The target is a LuxR family regulatory protein from Thermoanaerobacteraceae.

Target sequence: MIIKLLAEKIATEYEKIVKEKEINEIKILALEVKGYRELNIAEALGIEVVTVRYHKIKIVEKLGLENIKEAVIKAIKLVLVNFD

Starting nanobody, numbered sequentially along the chain: QVQLVESGGGVVQTGDSLMLSCTVSGHTSSIGAIGWFRQTPRKQREFVAAIFWSMDKAIYGNSVKGRFTVSRDNAKNMVYLRMNSLKPEDTAVYFCAVIRDDGDYGLGERYFDYWGQGTQVTVSS

Co-folded model of the target and the binder:
Amino acid sequence: MIIKLLAEKIATEYEKIVKEKEINEIKILALEVKGYRELNIAEALGIEVVTVRYHKIKIVEKLGLENIKEAVIKAIKLVLVNFD
Amino acid sequence: QVQLVESGGGVVQTGDSLMLSCTVSGHTSSIGAIGWFRQTPRKQREFVAAIFWSMDKAIYGNSVKGRFTVSRDNAKNMVYLRMNSLKPEDTAVYFCAVIRDDGDYGLGERYFDYWGQGTQVTVSS
Repeated sequence: MIIKLLAEKIATEYEKIVKEKEINEIKILALEVKGYRELNIAEALGIEVVTVRYHKIKIVEKLGLENIKEAVIKAIKLVLVNFD
Repeated sequence: QVQLVESGGGVVQTGDSLMLSCTVSGHTSSIGAIGWFRQTPRKQREFVAAIFWSMDKAIYGNSVKGRFTVSRDNAKNMVYLRMNSLKPEDTAVYFCAVIRDDGDYGLGERYFDYWGQGTQVTVSS
């Protein structure tokens, strides 16, 4: 419940920044915040690992960052700031 | 290990096109993606573009989006960077580099394990 609500808030903040809705990027970012490993993300979404990697790099590129860890940190900070 | 050799650099005029090649050899089964970076003497290496080895998907830096195209030919172990509408600010040494398939993926230079020696591109006004 709480983790699902966090994922929904992350999706909202991501869409505000990138100004588009890309479902796989949203789902992948939310799973990264939950600490899922790449293989488990692929299994959860029913896609290939290389497709997960592509979407992770797209998230990073769209946010103007260097890696997915920075994207996760940014997502968490945005949720915390806007939740208050 | 993986070896990378860039070629195709040279001196061109503003508005020209140029195509760089990256020849890949060695343990190519370990390649996740091939990227292009560029460096001027006063700056850190800047991400230009990358392409996945196992799929025809590419990522572009904002400064080159719409002007540059990266492509691959796995049968020839080659990656190409087609640079259109070149500007003086594109003047740099261009490097190709590899992310391993089992490595951490990122756009910063620290995520790339193997690097070529670079090829100079100079764009005159």

All structures and outcomes described here are model predictions rather than experimental measurements.

## Candidate 1

S54P+D101L is predicted to impair binding severely. In the starting binder, S54 grazes target V50 and D101 makes a backbone hydrogen bond to target R53. The candidate has no reliable pose, perhaps because proline distorts CDR2 or leucine removes a useful charge. The starting sequence remains the working design.

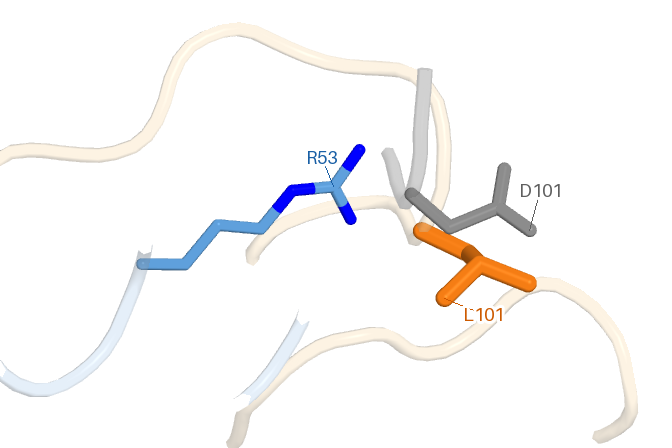
Binder substitution D101L near target R53, with the old side chain gray, the new one orange and the target blue. These views use one predicted model apiece and draw its polar contacts as dashes; the text goes by what most predictions agree on, which may be fewer bonds.

## Candidate 2

With F52L+K57F, computed binding goes down sharply. Binder F52 normally rests against target V50, R53 and Y54, and binder K57 also lies against Y54. Leucine may cover this helical surface less well than a ring, but the model cannot place the candidate confidently.

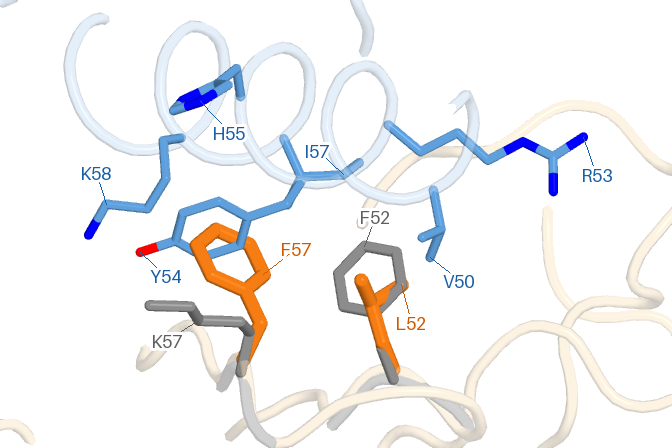
F52L+K57F laid onto the earlier pose, near target V50, R53 and Y54.

## Candidate 3

G106V+L107S is predicted to be very damaging. Binder L107 nestles against target I57, V60 and E61, while its backbone hydrogen bonds to that of target E66. No dependable complex emerges after the change. Serine offers little nonpolar surface, and valine may strain the loop where glycine was flexible.

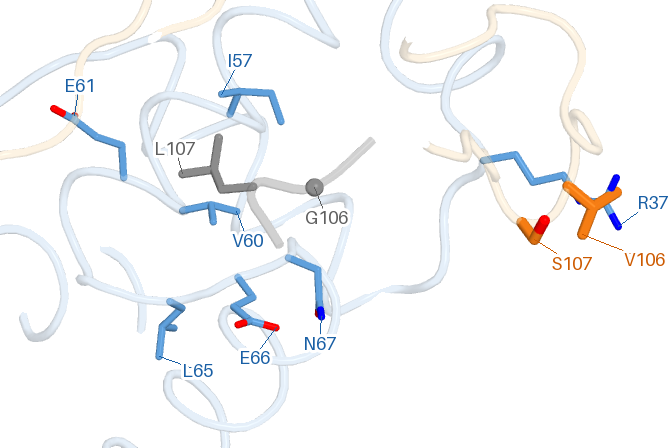
G106V+L107S on the earlier pose, beside target I57, V60, E61 and E66.

## Candidate 4

F52R+K57N+R110K is far less likely to bind, by the model. Two binder residues that contact target Y54 change, along with R110, which forms a salt bridge to target E66. Lysine keeps that positive charge, so lost CDR2 packing is the likelier cause, though no trustworthy pose supports this inference.

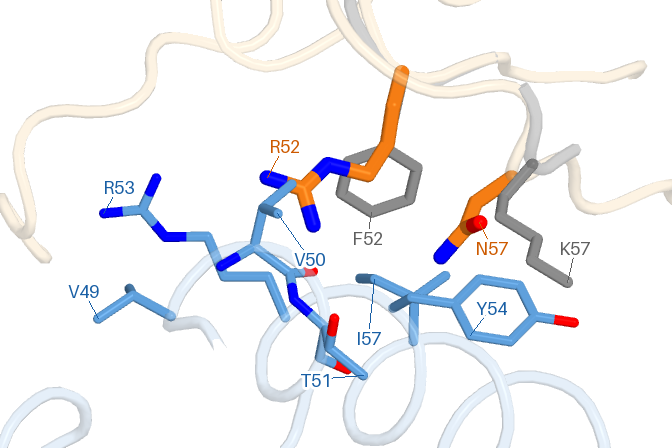
F52R+K57N superposed on the earlier pose, near target V50, R53 and Y54.

## Candidate 5

K57W+G106L is computed to be strongly unfavorable. Binder K57 lies along target Y54, and G106 skims target I57, E66 and N67. The bulkier replacements might crowd these sites, but their contacts are too uncertain to tell.

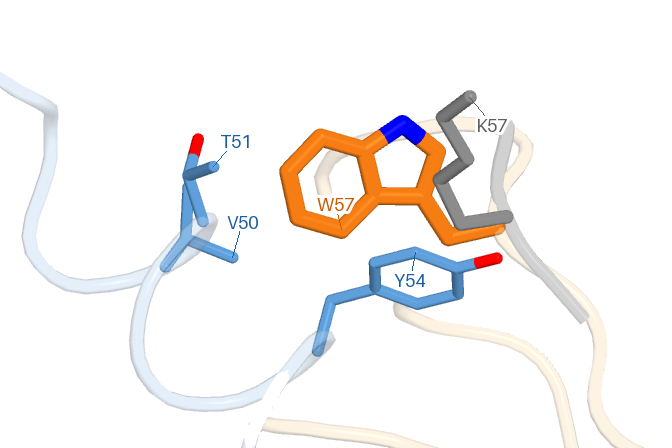
K57W on the earlier pose, with target V50, T51 and Y54.

## Candidate 6

A33L+D101E is predicted to improve binding. Binder E101 keeps the backbone hydrogen bond to target R53 and adds a salt bridge with it, plausibly because glutamate reaches one carbon farther than aspartate. Binder Y60 also gains a backbone hydrogen bond to target E61.

Binder position 33 makes no lasting target contact before or after, although an indirect contribution is possible. Both substitutions enter the working design.

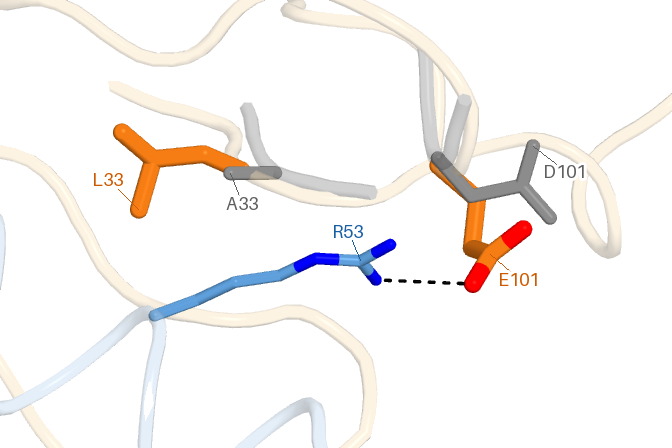
A33L+D101E, with target R53.

## Candidate 7

Computed binding goes down steeply with M55S+Y105S. Binder M55 covers target V50, while Y105 leans on target R53 and I57. Small, polar serines probably cannot replace this packing, and the candidate finds no convincing pose.

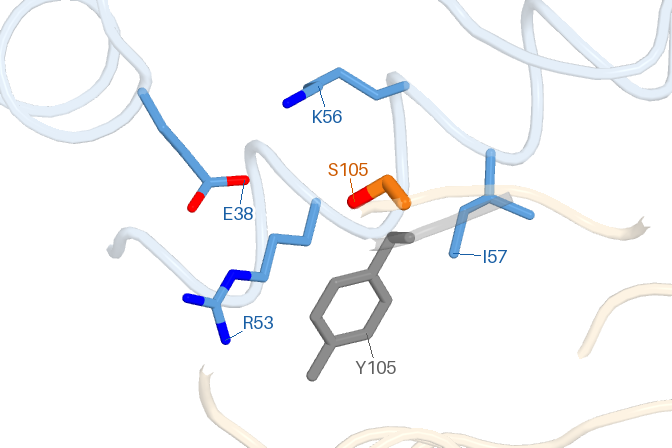
Y105S near target R53, K56 and I57.

## Candidate 8

L33I+S54K+M55E is predicted to be highly damaging. Binder S54 and M55 both sit by target V50, so the substitutions bring two charges toward a nonpolar side chain. Stripping water from them could be costly, though the new arrangement is unresolved.

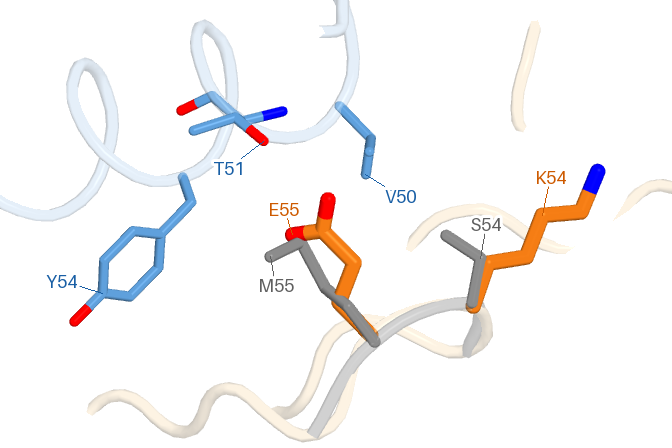
S54K+M55E laid onto the earlier pose, near target V50, T51 and Y54.

## Candidate 9

By the model, L33A+M55E+E109P is much less likely to bind. Of these binder positions, only 55 steadily contacts the target, at V50. Glutamate is again suspect, but proline could also reshape CDR3, and no reliable structure separates the explanations.

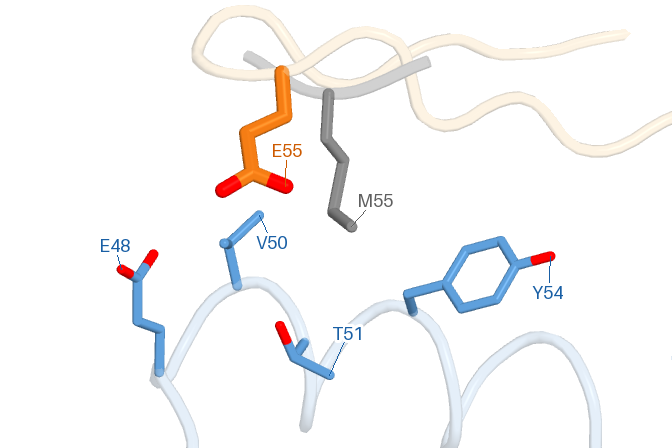
M55E with target E48, V50, T51 and Y54.

## Candidate 10

L107A+Y111T is predicted to impair binding greatly. Alanine trims the binder side chain that meets target I57, V60 and E61. Threonine is probably too short to reproduce the packing and hydrogen bond of binder Y111 with target N67. The resulting pose is uncertain.

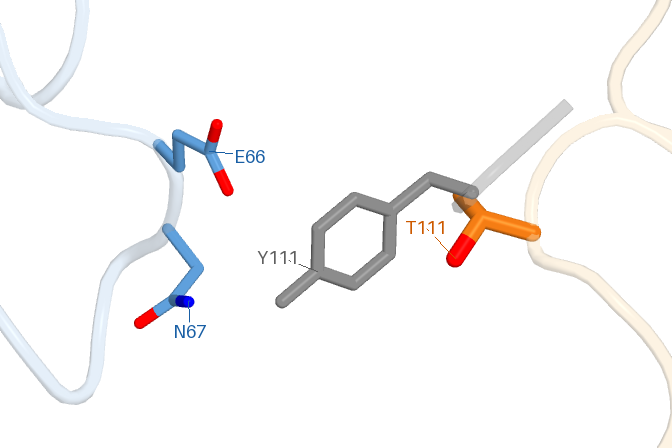
Y111T on the earlier pose, beside target E66 and N67.

## Candidate 11

E101Q+G106R is computed to be unfavorable. Neutral binder Q101 only brushes target R53, losing both the salt bridge and the backbone hydrogen bond. Binder R106 gains contact with target N67, evidently without offsetting the losses.

Elsewhere, binder I59 parts from target K58 and E61, binder Y60 loses its hydrogen bond, and binder K65 approaches the like charge of target K58.

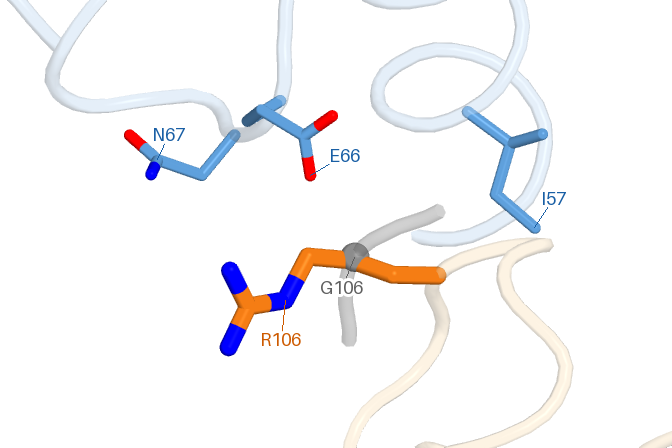
G106R near target I57, E66 and N67.

## Candidate 12

With I34E+E101L, computed binding goes down. Binder L101 retains the backbone hydrogen bond to target R53 but cannot form the salt bridge, and the bond from binder Y60 to target E61 disappears. This suggests that the charge at 101 matters. However, binder E34, which has no stable target contact, might also disturb the nanobody's own packing.

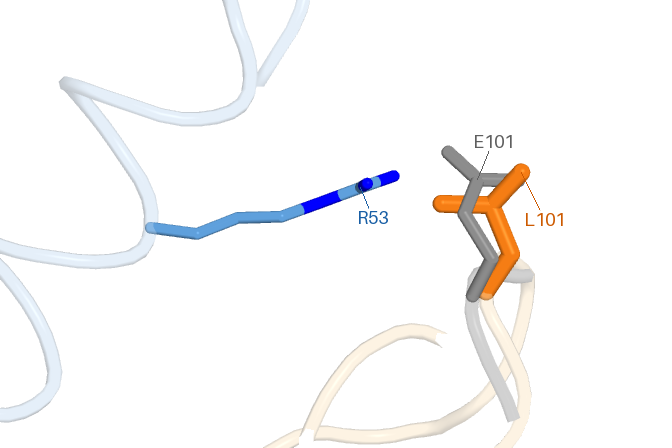
E101L beside target R53.

## Candidate 13

F52M+E101Y+L107T is predicted to be severely damaging. The binder shifts, with M52 holding target Y54 but releasing V50 and R53. Binder Y101 keeps the backbone hydrogen bond to target R53 without the salt bridge.

Binder T107 preserves the backbone pairing with target E66 and adds a hydrogen bond to the backbone of target L65, yet leucine's packing is gone. The added polar contact seems a poor exchange for these losses.

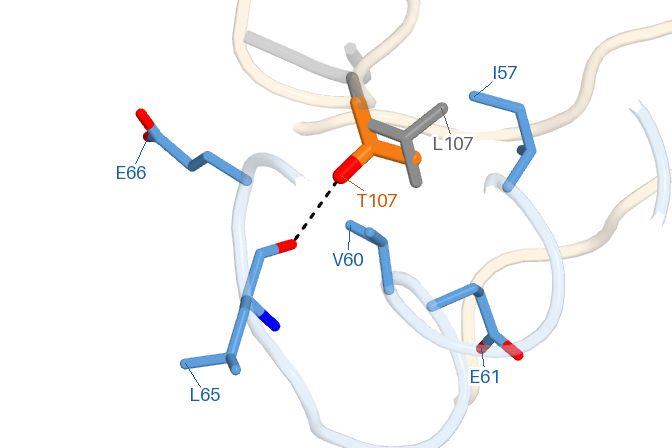
L107T among target I57, V60, E61, L65 and E66.

## Candidate 14

Computed binding goes up with W53V+M55I. Binder I55 maintains the contact with target V50 and also reaches Y54, while binder F52 gains target I57. A branched nonpolar residue may fit this helical surface more snugly than flexible methionine.

Binder position 53 has no persistent target contact in either form, so its share is unknown. The gain comes despite losing the hydrogen bond from binder Y60 to target E61. Both substitutions are carried forward.

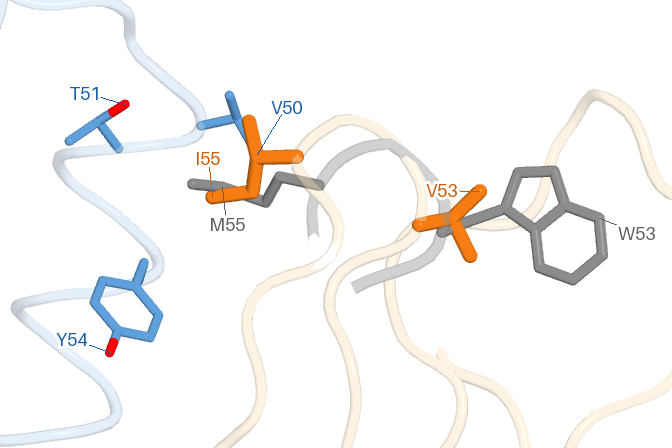
W53V+M55I near target V50, T51 and Y54.

## Candidate 15

I55V+A58F+G106Y is predicted to be advantageous. Where glycine offered no side chain, binder Y106 lies against target V60, N67 and I68 and hydrogen bonds to the I68 backbone. Tyrosine combines a broad ring with a polar tip, which suits this mixed surface and makes it the likeliest contributor, though its effect is not isolated.

Binder V55 keeps target V50 but gives up Y54, which binder F58 merely grazes. Binder F52 gains packing against target V50, binder I59 loses target K58 and E61, and binder K65 loses its salt bridge to E61. All three substitutions join the working design.

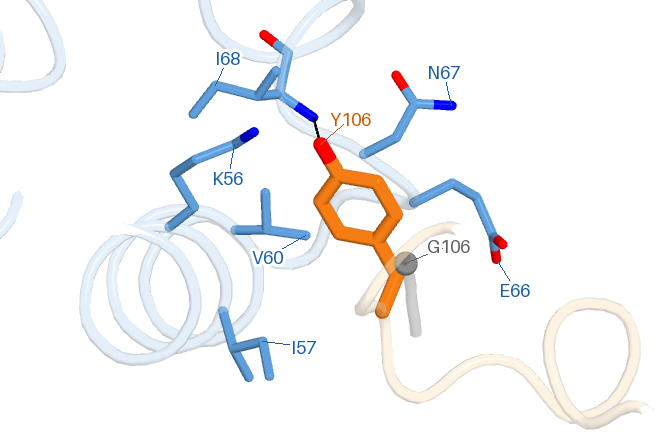
G106Y with target V60, E66, N67 and I68.

## Candidate 16

K57L+Y105Q+Y106W is computed to be very unfavorable. In the working design, binder K57 contacts target T51 and Y54, and binder Y105 rests on target R53. Glutamine removes the ring at 105, while tryptophan adds bulk at 106 and lacks a hydroxyl. Without a credible pose, any of the three could be responsible.

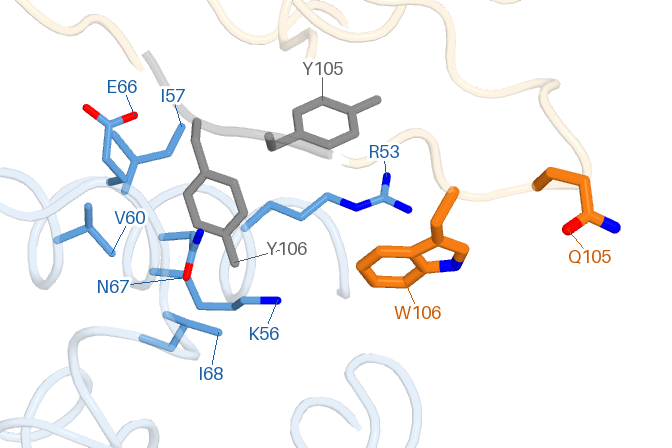
Y105Q+Y106W on the earlier pose, near target R53, V60, N67 and I68.

## Candidate 17

I59W+G108N is predicted to impair binding. Binder W59 keeps the contacts with target Y54 and I57 and adds K58, while position 108 still only skims target E66. The contacts do not explain the decline.

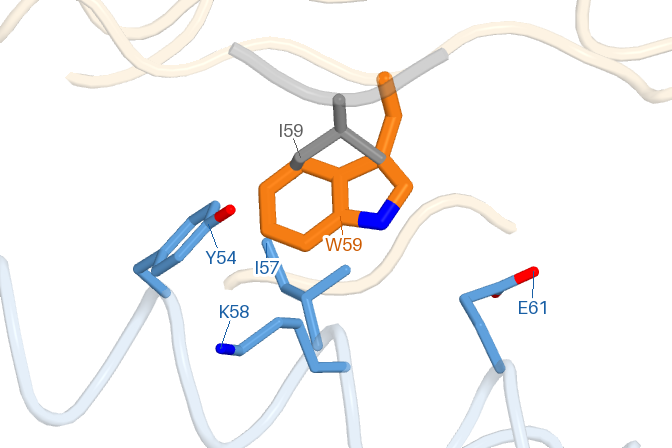
I59W beside target Y54, I57, K58 and E61.

## Candidate 18

Y106N+Y111M makes binding far less likely, by the model. Asparagine probably cannot span target V60, N67 and I68 as binder Y106 does, and methionine is a poor substitute for the hydrogen bonding of binder Y111 to N67. The new contacts cannot be assigned with confidence.

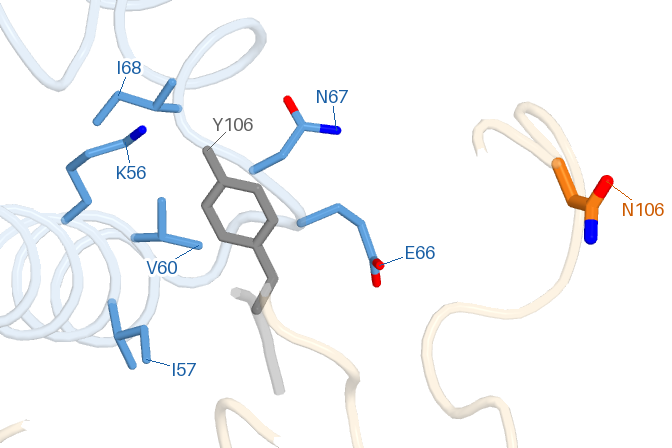
Y106N superposed on the earlier pose, near target V60, N67 and I68.

## Candidate 19

For V55E+F58A+Y106G, computed binding goes down drastically, and no reliable pose remains. The binder loses the tyrosine that meets target V60, N67 and I68, and gains a charge at the position facing target V50. This sequence differs from candidate 14, which has a defined pose, only by E55 in place of I55. Glutamate there therefore appears harmful in itself.

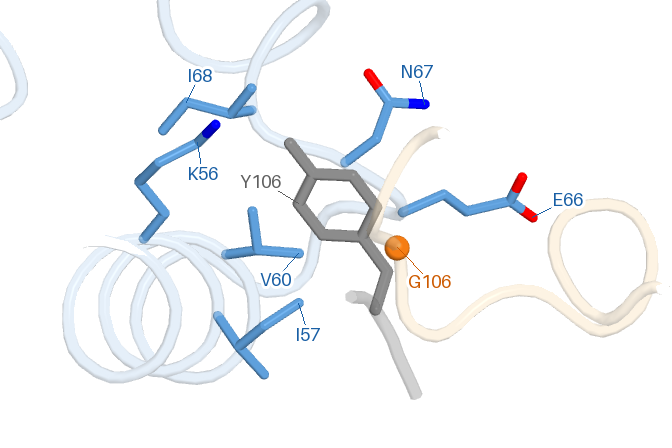
Y106G with target V60, N67 and I68.

## The resulting design

The best design is candidate 15, which carries A33L+W53V+M55V+A58F+D101E+G106Y relative to the start. It is predicted to bind far better than the starting nanobody, with moderate confidence in the modelled interface.

Final sequence: QVQLVESGGGVVQTGDSLMLSCTVSGHTSSIGLIGWFRQTPRKQREFVAAIFVSVDKFIYGNSVKGRFTVSRDNAKNMVYLRMNSLKPEDTAVYFCAVIREDGDYYLGERYFDYWGQGTQVTVSS

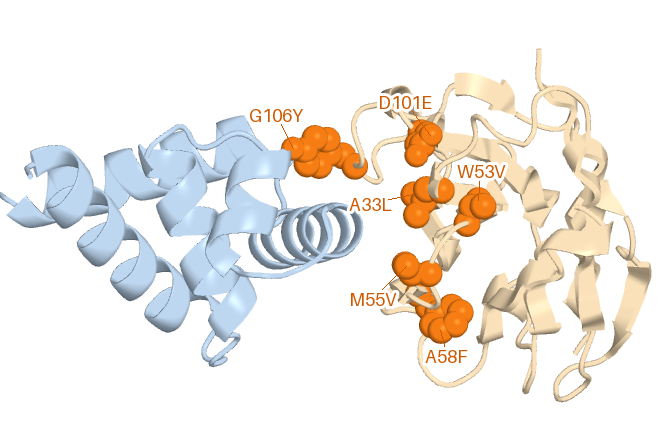
The final complex, with the target pale blue, the binder pale orange and side chains that differ from the start as orange spheres.

The predictions favor a binder that covers the target's helical surface around V50, Y54 and I57. In CDR2, this means aromatic F52, a nonpolar residue such as valine or isoleucine at 55, the long chain of K57 and aliphatic I59.

In CDR3, they favor Y105 against target R53, tyrosine at 106 against target V60, N67 and I68, and leucine at 107 against target I57 and E61. Binder R110 supplies a positive charge for target E66, and Y111 a hydrogen bond for target N67. Glutamate appears preferable at binder position 101, although its salt bridge to target R53 is not among the final design's main contacts.

The predictions argue against glutamate at binder position 55, small or polar replacements for the packing residues, and bulk added merely to make more contact. Because the substitutions come in groups, most of these single-position preferences remain inferences.